# Antibody Fv edits at a helix-and-strand site on a Pcc1-like subunit

A binder at this site has to cover nonpolar side chains on a strand and its neighbouring helices while also providing partners for the acidic and basic residues beside them. The target is the KEOPS complex Pcc1-like subunit from a Thermoplasmata archaeon.

Target sequence: MHRASVVIESERSDVIYNAIKQETAPRANVSIDFDGKSLKLEISSENATNLRAALNSFLKWADLVDKIGDVVNGETVS

Starting Fv: VH: EVQLQQSGPELVQPGASVKISCKTSGYSFTSGWMHWVKQSHGKSLEWIGGIYPHFSVTSYKQSFKDKATLTVDKSSSTAYMELNSLTSEDSAVYYCATEDFDYWGQGTLVTVSA VL: DILLTQSPAILSVSPGERVSFSCRASQSINDDFHWFQQRINGSPRLLIEYVSSLASGIPSRFSGSGSGTDFTLTINSVESEDIADYYCQQEDGLPVTFGSGTKLEIK

Predicted complex (target, then binder):
């Protein structure tokens, strides 16, 4: 069993959470939690390839949502 | 044009720490993993780990978890790797590379003197 | 960890010859498999990505093939500028791993 645990902090963690909370990954177990400040991703798979694919997919999706939020709110995207 | 410019060579004593920089330009620094790779003299390339700059999310090869620390400065588009508790086994050239390994820094030689 | 075994360690060929580099993975991997060239005193240079796709700026004399555990890099007609070390790499699983390398020498 391969596992990854990722913590994301952003001013828009709640927006990111709501955008991705219903998303799933093929051949990986993904748990997405938000505690009011931090977004936590727990990913597990019997296959290291599927674990990496799920991690990258969720990180890139979260990044996109966060950066779109910057544009909508008039903030500078970096 | 994508460029990764690494800091210069380091000659350090055993037990010391060193921090290597990788300044990037010509691409979206925050939207892709930055990788670090070790190459000891006469040996193959060894992946140390990577960092996703926008969130500072790190992934390390297990053998480097207690040796290397990856950080970024998003405002200057610069990635850093700190190596601690240096021994002669850490003497190597260290490279930074973009997410797809299509662009590499020029390498930073670290020499740990006896 | 996915171990990549390259053979042979050294290839010695004459200019114009066809040469093939072998890389074997310790377990089956998908297409996240790549080849790199490293000339003396140079940084690694991406040659082939995703088994068979030429990277930007790479001459057509280079090609890649394979699947599962067995992968091959081929130079159709070796030139003197091809003197280098060649490495395979997989990004299919973590950690990312590289092969031990094959040195190409020109007779």
């Amino acid at each position: 069993m391969h596992r990854a645990s990722v913590v994301i902090e952003s001013e828009r963690s709640d927006v990111i959470y709501n955008a991705i909370k219903q998303e799933t990954a093929p051949r990986a177990n993904v748990s997405i939690d938000f505690d009011g400040k931090s977004l936590k991703l727990e990913i597990s798979s019997e296959n290291a390839t599927n674990l990496r694919a799920a991690l990258n997919s969720f990180l890139k999706w979260a990044d996109l949502v966060d950066k779109i939020g910057d544009v909508v709110n008039g903030e500078t995207v970096s | 044009e994508v460029q990764l410019q690494q800091s210069g060579p380091e000659l350090v004593q055993p037990g010391a720490s060193v921090k290597i920089s990788c300044k990037t330009s010509g691409y979206s620094f925050t939207s892709g993993w930055m990788h670090w790779v070790k190459q000891s003299h006469g040996k193959s390339l060894e992946w140390i780990g990577g960092i996703y700059p926008h969130f500072s999310v790190t992934s390390y090869k297990q053998s480097f978890k207690d040796k290397a620390t990856l950080t970024v400065d998003k405002s200057s588009s610069t990635a850093y790797m700190e190596l601690n508790s240096l021994t002669s086994e850490d003497s190597a050239v260290y490279y930074c590379a973009t997410e797809d390994f299509d662009y590499w820094g020029q390498g930073t030689l670290v020499t740990v003197s006896a | 960890d996915i171990l990549l075994t390259q053979s042979p360690a050294i290839l010695s060929v004459s200019p114009g010859e066809r040469v093939s580099f072998s890389c074997r993975a310790s377990q089956s991997i998908n297409d996240d498999f790549h080849w790199f060239q490293q000339r003396i005193n140079g940084s690694p240079r991406l040659l082939i990505e995703y088994v068979s796709s030429l990277a930007s700026g790479i001459p057509s004399r280079f090609s890649g093939s394979g699947s599962g555990t067995d992968f091959t890099l081929t130079i159709n007609s070796v030139e003197s500028e091809d003197i280098a070390d060649y490495y395979c790499q997989q990004e299919d699983g973590l950690p990312v791993t590289f092969g031990s390398g094959t040195k190409l020498e020109i007779k």

All structures and binding outcomes here come from computational prediction, not measurement. Numbering is sequential along each chain. Binder residues are labelled heavy or light, and all others belong to the target.

Initially, the heavy chain meets the helix face from Asn56 to Lys67 and reaches Val6, Ile8 and Ile16, while the light chain meets Thr49 and Arg52. Each trial edits the running best and is compared with it.

## The light-chain loops and the heavy-chain edge

Trial 1 is heavy Met34→Ile + light Asn30→Asp + light Glu91→Phe. Heavy Met34 has no stable contact, light Asn30 grazes Thr49, and light Glu91 holds Arg52 by a salt bridge and a backbone hydrogen bond. The set is predicted to be affinity-neutral and is not kept. Light Phe91 retains only the backbone bond, and the other new residues make no stable contact. The salt bridge may be dispensable, although compensation is possible.

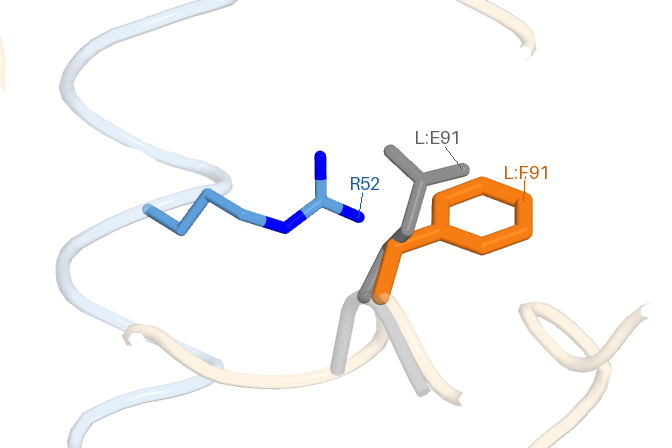
Light Glu91→Phe beside Arg52, with the old side chain in gray, the new one in orange and target residues in blue. Here and below, any dashes link polar atoms that lie close in one sampled model; the text counts only contacts that most of the models share.

Trial 2, light Pro95→Asp, replaces a residue with no lasting target contact. Better binding is predicted, and the edit is carried forward. Light Asp95 also stays off the target, but neighbouring light Leu94 now packs against Leu55, while some contacts with Thr49 and Arg52 lapse. Removing the proline may let the loop settle differently.

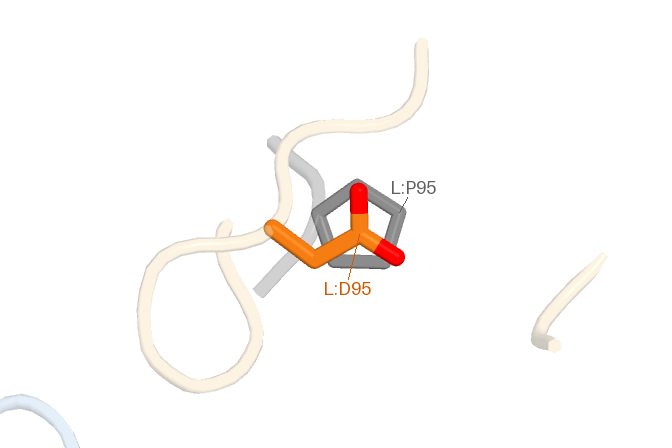
Light Pro95→Asp, with no target residue near enough to be drawn.

Trial 3 is heavy Tyr52→Phe + light Asp32→Ile + light Gly93→Asn. Heavy Tyr52 lies against Leu59, Lys60 and Asp63 and hydrogen-bonds to Asp63. Light Asp32 forms a salt bridge with Arg52, and light Gly93 bonds to Ala48 backbone to backbone. Introduced into the running best, the edits produce a predicted loss in binding. The ring still packs, but all these polar links disappear, and any of them could matter.

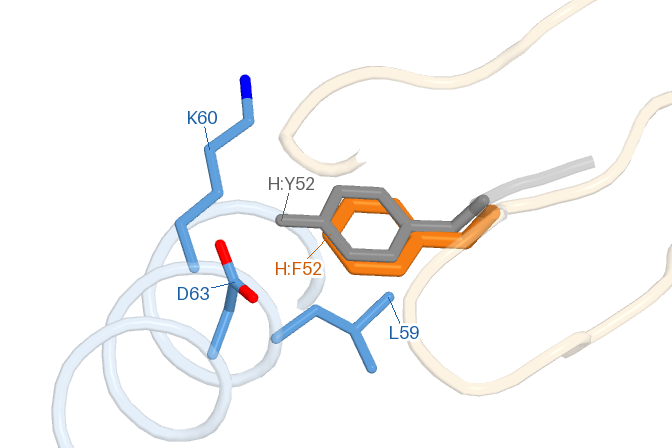
Heavy Tyr52→Phe with Leu59, Lys60 and Asp63.

Trial 4 is heavy Thr30→Lys + light Tyr50→Asp + light Glu91→Ile. Heavy Thr30 hydrogen-bonds to Lys67, light Tyr50 has no stable contact, and light Glu91 packs and pairs with Arg52. The edits leave the Fv a stronger binder in the model, and all are kept. Heavy Lys30 loses the Lys67 bond, light Asp50 brushes Thr49, and light Ile91 packs against Arg52 without a charge. Light Asp31 also gains a bond to the Thr49 backbone. No single edit can be credited.

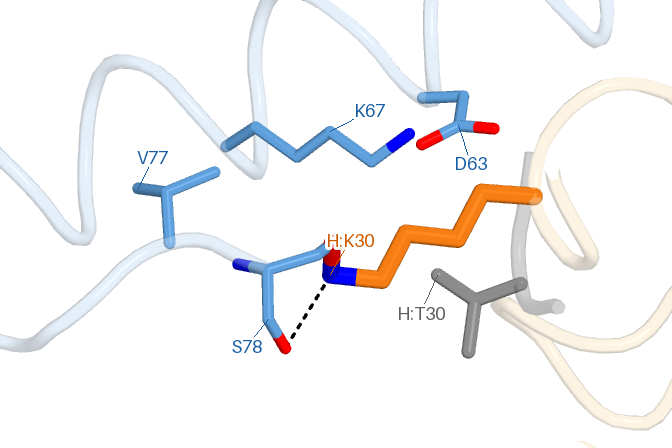
Heavy Thr30→Lys with Asp63, Lys67, Val77 and Ser78.

## The Leu55 patch and the flanks of the site

Trial 5, light Leu94→Phe, alters a side chain resting on Ala4, Val6 and Leu55. It is predicted to be strongly affinity-reducing. The Fv shifts, light Phe94 lies against Arg52 and Leu55 instead of the strand, and the salt bridge from heavy Asp100 to Arg52 breaks. The ring probably cannot fit where leucine does.

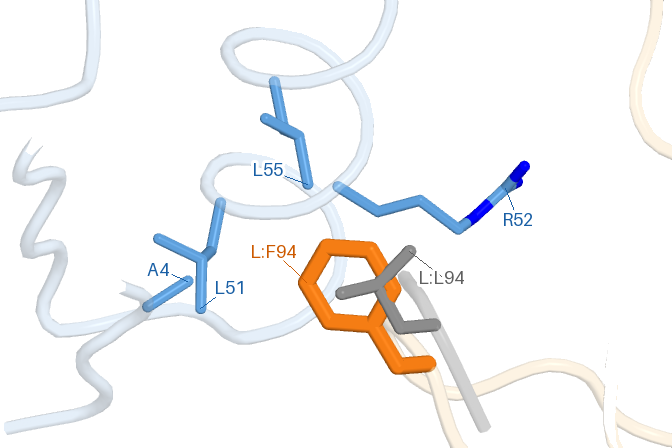
Light Leu94→Phe with Ala4, Leu51, Arg52 and Leu55, the old binder overlaid on the new pose.

Trial 6, light His34→Glu, changes a residue that only skims Arg52. Much worse binding is expected. Light Glu34 finds no stable partner, heavy Asp100 loses Arg52, and heavy His54 loses contacts with Asp63 and Lys67. Another carboxylate may disturb the acidic groups already around Arg52.

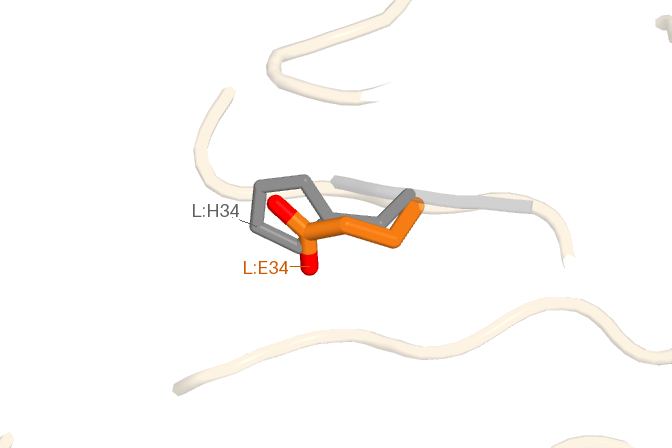
Light His34→Glu, the old binder overlaid on the new pose, with no target residue in range.

Trial 7 is heavy Lys30→Thr + light Asn30→Gln. Heavy Lys30 has no lasting contact, and light Asn30 hydrogen-bonds to the Glu46 backbone. The pair produces a predicted gain in binding and enters the running best. The restored heavy Thr30 bonds to Lys67 again, heavy Ser31 bonds to Asp63 and Lys67, and light Gln30 just reaches Asn47. A hydroxyl plausibly suits Lys67 better than another positive charge, although the edits are not separated.

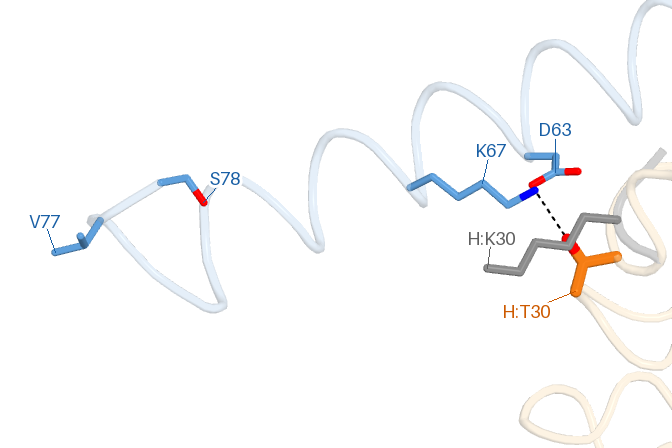
Heavy Lys30→Thr with Asp63, Lys67, Val77 and Ser78.

Trial 8 repeats light Leu94→Phe on this background, where the leucine still contacts Ala4, Val6 and Leu55. The edit leaves the Fv a weaker binder by prediction. The ring sits against Arg52, Leu55 and Asn56, again giving up the strand, which supports a poor fit.

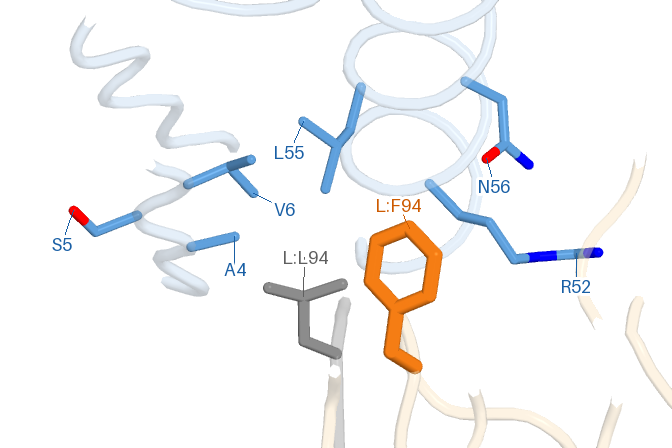
Light Leu94→Phe with Ala4, Ser5, Val6, Arg52, Leu55 and Asn56.

Trial 9 is heavy Phe55→Leu + light Gln90→Gly + light Leu94→Phe. Heavy Phe55 covers Ile8, Ile16, Ala62, Asp63 and Asp66, light Gln90 grazes Ala48, and light Leu94 occupies its usual patch. The set is modelled as strongly affinity-reducing. No reliable binding arrangement emerges, so new contacts cannot be assigned. Disturbing both nonpolar anchors together is a plausible cause.

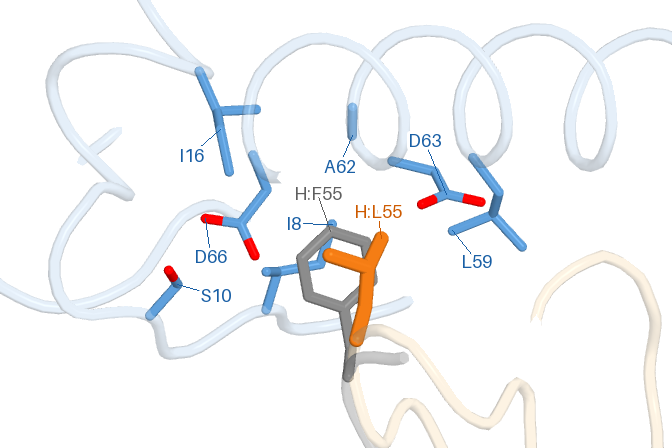
Heavy Phe55→Leu with Ile8, Ser10, Ile16, Leu59, Ala62, Asp63 and Asp66.

## Around Thr49 and Arg52

Trial 10 is heavy Tyr52→Ile + light Asp31→Gln. Heavy Tyr52 has its ring packing and Asp63 bond. Light Asp31 touches Asn47 and hydrogen-bonds to Thr49 and the backbone of Ala48 and Thr49. Binding is predicted to be much worse, and the Fv cannot be placed with any certainty. A short carboxylate suits the exposed backbone amides at a helix start, so glutamine may fit poorly, but losing the tyrosine could equally be responsible.

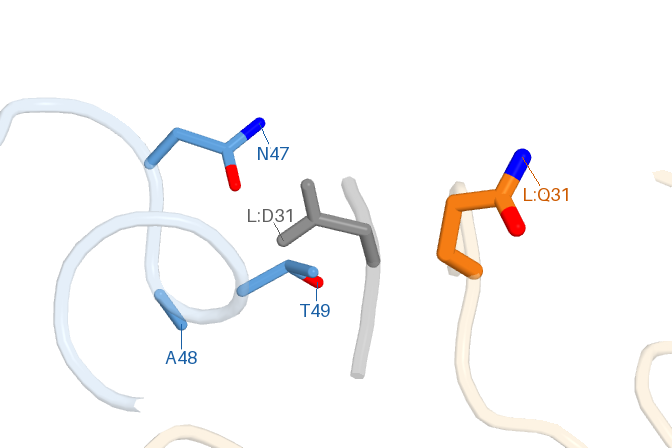
Light Asp31→Gln with Asn47, Ala48 and Thr49.

Trial 11 is light Asp32→Ser + light Gly93→Ala. Light Asp32 packs against Ala48, Thr49 and Arg52, bonding to Thr49 through its backbone and pairing with Arg52. Light Gly93 lightly touches Ala4, Leu51, Arg52 and Leu55. The edits produce a large computed loss in binding. Light Ser32 disengages, light Ala93 meets Arg52 and Ala53, and heavy Asp100 also loses Arg52. The missing charge, the added methyl or both may be responsible.

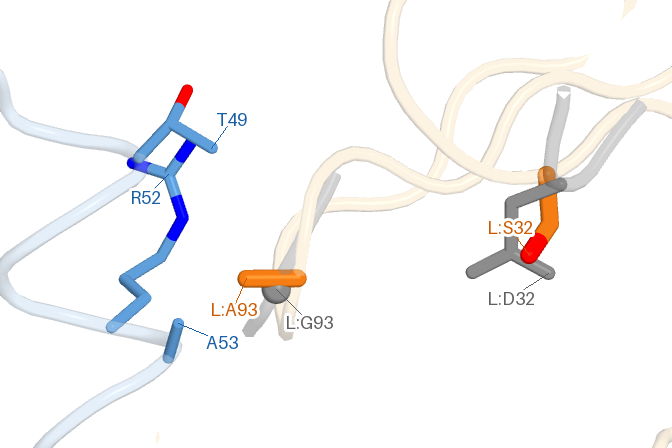
Light Asp32→Ser + light Gly93→Ala with Thr49, Arg52 and Ala53, the old binder overlaid on the new pose.

Trial 12, light Leu94→Tyr, revisits the contact with Ala4, Val6 and Leu55. It leaves the Fv a much weaker binder in the model. Light Tyr94 packs against Arg52 and Leu55 and hydrogen-bonds to Asn56, but the strand contacts and the heavy Asp100 salt bridge are lost. The new bond apparently cannot offset a misplaced ring.

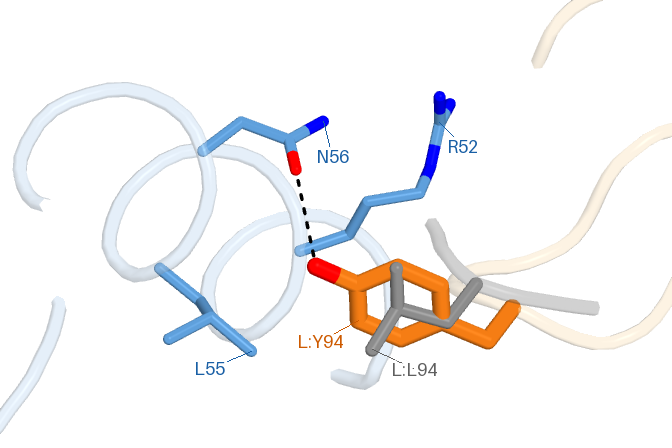
Light Leu94→Tyr with Arg52, Leu55 and Asn56, the old binder overlaid on the new pose.

Trial 13 is heavy Asp100→Phe + light Ile91→Arg. Both old residues engage Arg52, the first by a salt bridge and the second by packing. The pair is predicted to be strongly affinity-reducing. The Fv moves, heavy Phe100 has no stable contact, and light Arg91 offers Arg52 only a backbone hydrogen bond. Removing an acid and adding a base probably makes this region inhospitable to the target's arginine.

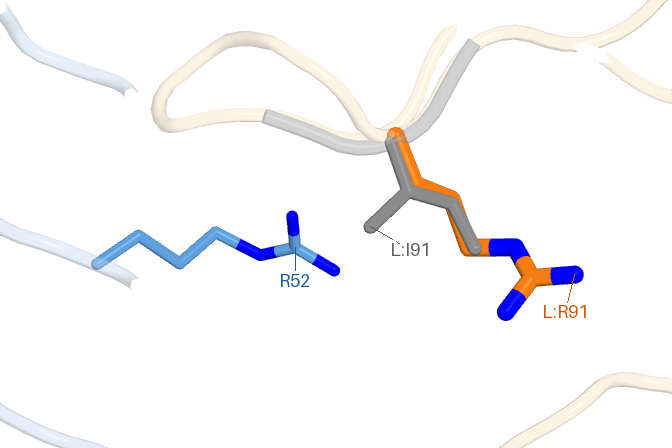
Light Ile91→Arg with Arg52, the old binder overlaid on the new pose.

## The heavy CDR-H2 surface and its light-chain counterparts

Trial 14 is heavy Phe55→Leu + heavy Val57→Leu. Heavy Phe55 spans Ile8, Ile16, Ala62, Asp63 and Asp66, and heavy Val57 touches Val6. Worse binding is expected. Heavy Leu55 reaches only Ile8, Leu59 and Asp63, while heavy Leu57 trades Val6 for Leu59. Both remain nonpolar, which points to shape and reach as the problem.

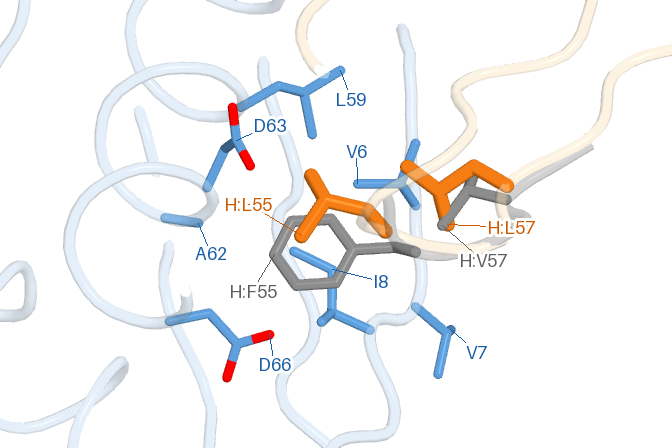
Heavy Phe55→Leu + heavy Val57→Leu with Val6, Val7, Ile8, Leu59, Ala62, Asp63 and Asp66.

Trial 15, light Asp31→Tyr + light Asp32→Glu, replaces the aspartates that grip Asn47 through Thr49 and pair with Arg52. It produces a large predicted loss in binding. Light Tyr31 merely packs against Thr49, light Glu32 has no stable contact, and heavy Asp100 and light Ile91 lose Arg52. Keeping a charge at light 32 does not rescue this pair, suggesting that side-chain geometry also matters.

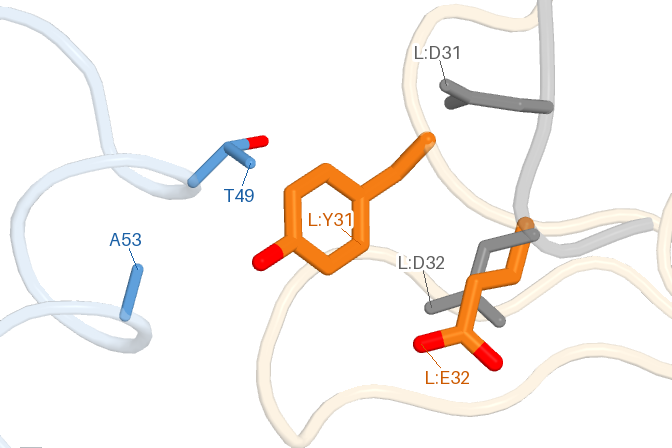
Light Asp31→Tyr + light Asp32→Glu with Thr49 and Ala53, the old binder overlaid on the new pose.

Trial 16, heavy Tyr52→Phe alone, removes the hydroxyl that bonds to Asp63 from the ring lying on Leu59, Lys60 and Asp63. It leaves the Fv a weaker binder by prediction. The packing persists and only the hydrogen bond goes, so that bond very likely contributes.

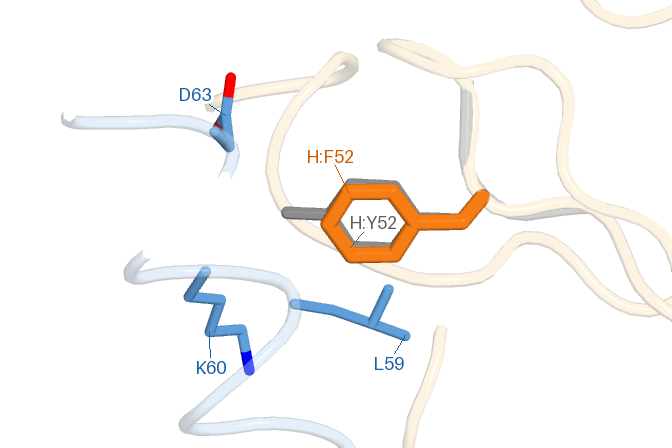
Heavy Tyr52→Phe with Leu59, Lys60 and Asp63.

Trial 17, heavy Tyr52→Phe + light Leu94→Ala, alters the same tyrosine along with the leucine on Ala4, Val6 and Leu55. The pair is modelled as strongly affinity-reducing. Heavy Phe52 packs as before, but the Fv shifts and light Ala94 only grazes Ala48 and Arg52. The loss exceeds that of trial 16, suggesting that alanine is too small for the patch.

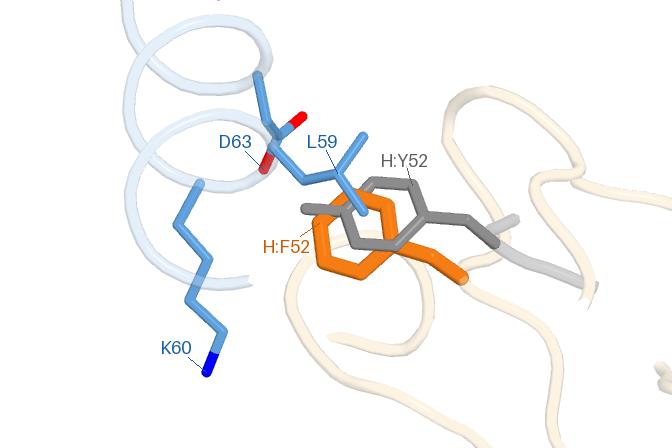
Heavy Tyr52→Phe, one edit of the pair, with Leu59, Lys60 and Asp63.

Trial 18, heavy His54→Ser, replaces a ring that packs against Asp63, Asp66 and Lys67 and hydrogen-bonds to Asp66. Much worse binding is predicted. Heavy Ser54 contacts and bonds to Asp63 alone, while heavy Tyr52 and heavy Ser31 lose their hydrogen bonds to the helix. Histidine appears to span these charged residues and support the surrounding network.

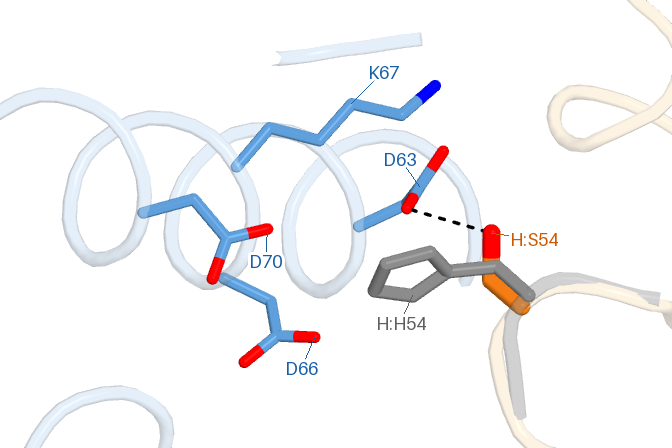
Heavy His54→Ser with Asp63, Asp66, Lys67 and Asp70.

## The overall best and what the target favors

The overall best is the design from trial 7, with a confidently modelled interface and far better predicted binding than the start. It carries light Asn30→Gln + light Tyr50→Asp + light Glu91→Ile + light Pro95→Asp, and its heavy chain has the starting sequence.

Final Fv: VH: EVQLQQSGPELVQPGASVKISCKTSGYSFTSGWMHWVKQSHGKSLEWIGGIYPHFSVTSYKQSFKDKATLTVDKSSSTAYMELNSLTSEDSAVYYCATEDFDYWGQGTLVTVSA VL: DILLTQSPAILSVSPGERVSFSCRASQSIQDDFHWFQQRINGSPRLLIEDVSSLASGIPSRFSGSGSGTDFTLTINSVESEDIADYYCQQIDGLDVTFGSGTKLEIK

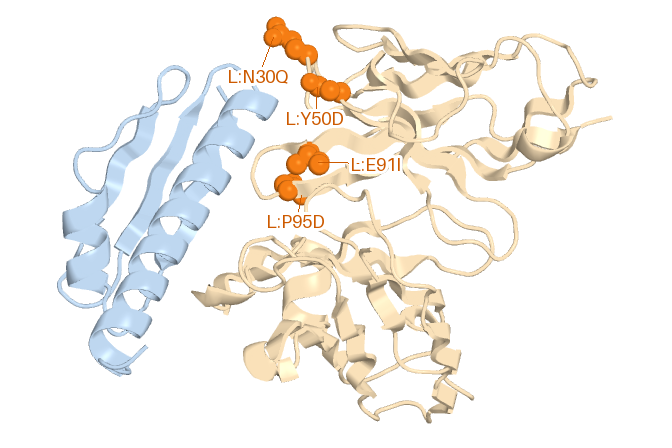
The final complex, with the target in pale blue, the binder in pale orange and side chains that differ from the start as orange spheres.

The predictions favor closely fitted nonpolar anchors: leucine at light 94 against Ala4, Val6 and Leu55, and probably phenylalanine at heavy 55 over Ile8 and Ile16, with valine at heavy 57 on Val6. Behind the first anchor, light 95 does better as aspartate than as proline.

Along the charged helix face, they favor tyrosine at heavy 52 for Asp63 and histidine at heavy 54 for Asp66. Small hydroxyl side chains at heavy 30 and 31 serve Lys67. Heavy Trp33 on Asn56 and Leu59, and heavy Glu99 on Lys60, complete this face but are untested.

Around Thr49 and Arg52, the favored arrangement has aspartates at light 31, light 32 and heavy 100, with isoleucine at light 91 and glycine at light 93, although these positions are only varied in combinations. The predictions argue against aromatic rings or alanine at light 94, an extra acid at light 34, a more positive surface facing Arg52, and loss of the heavy Tyr52 hydroxyl or the heavy His54 ring.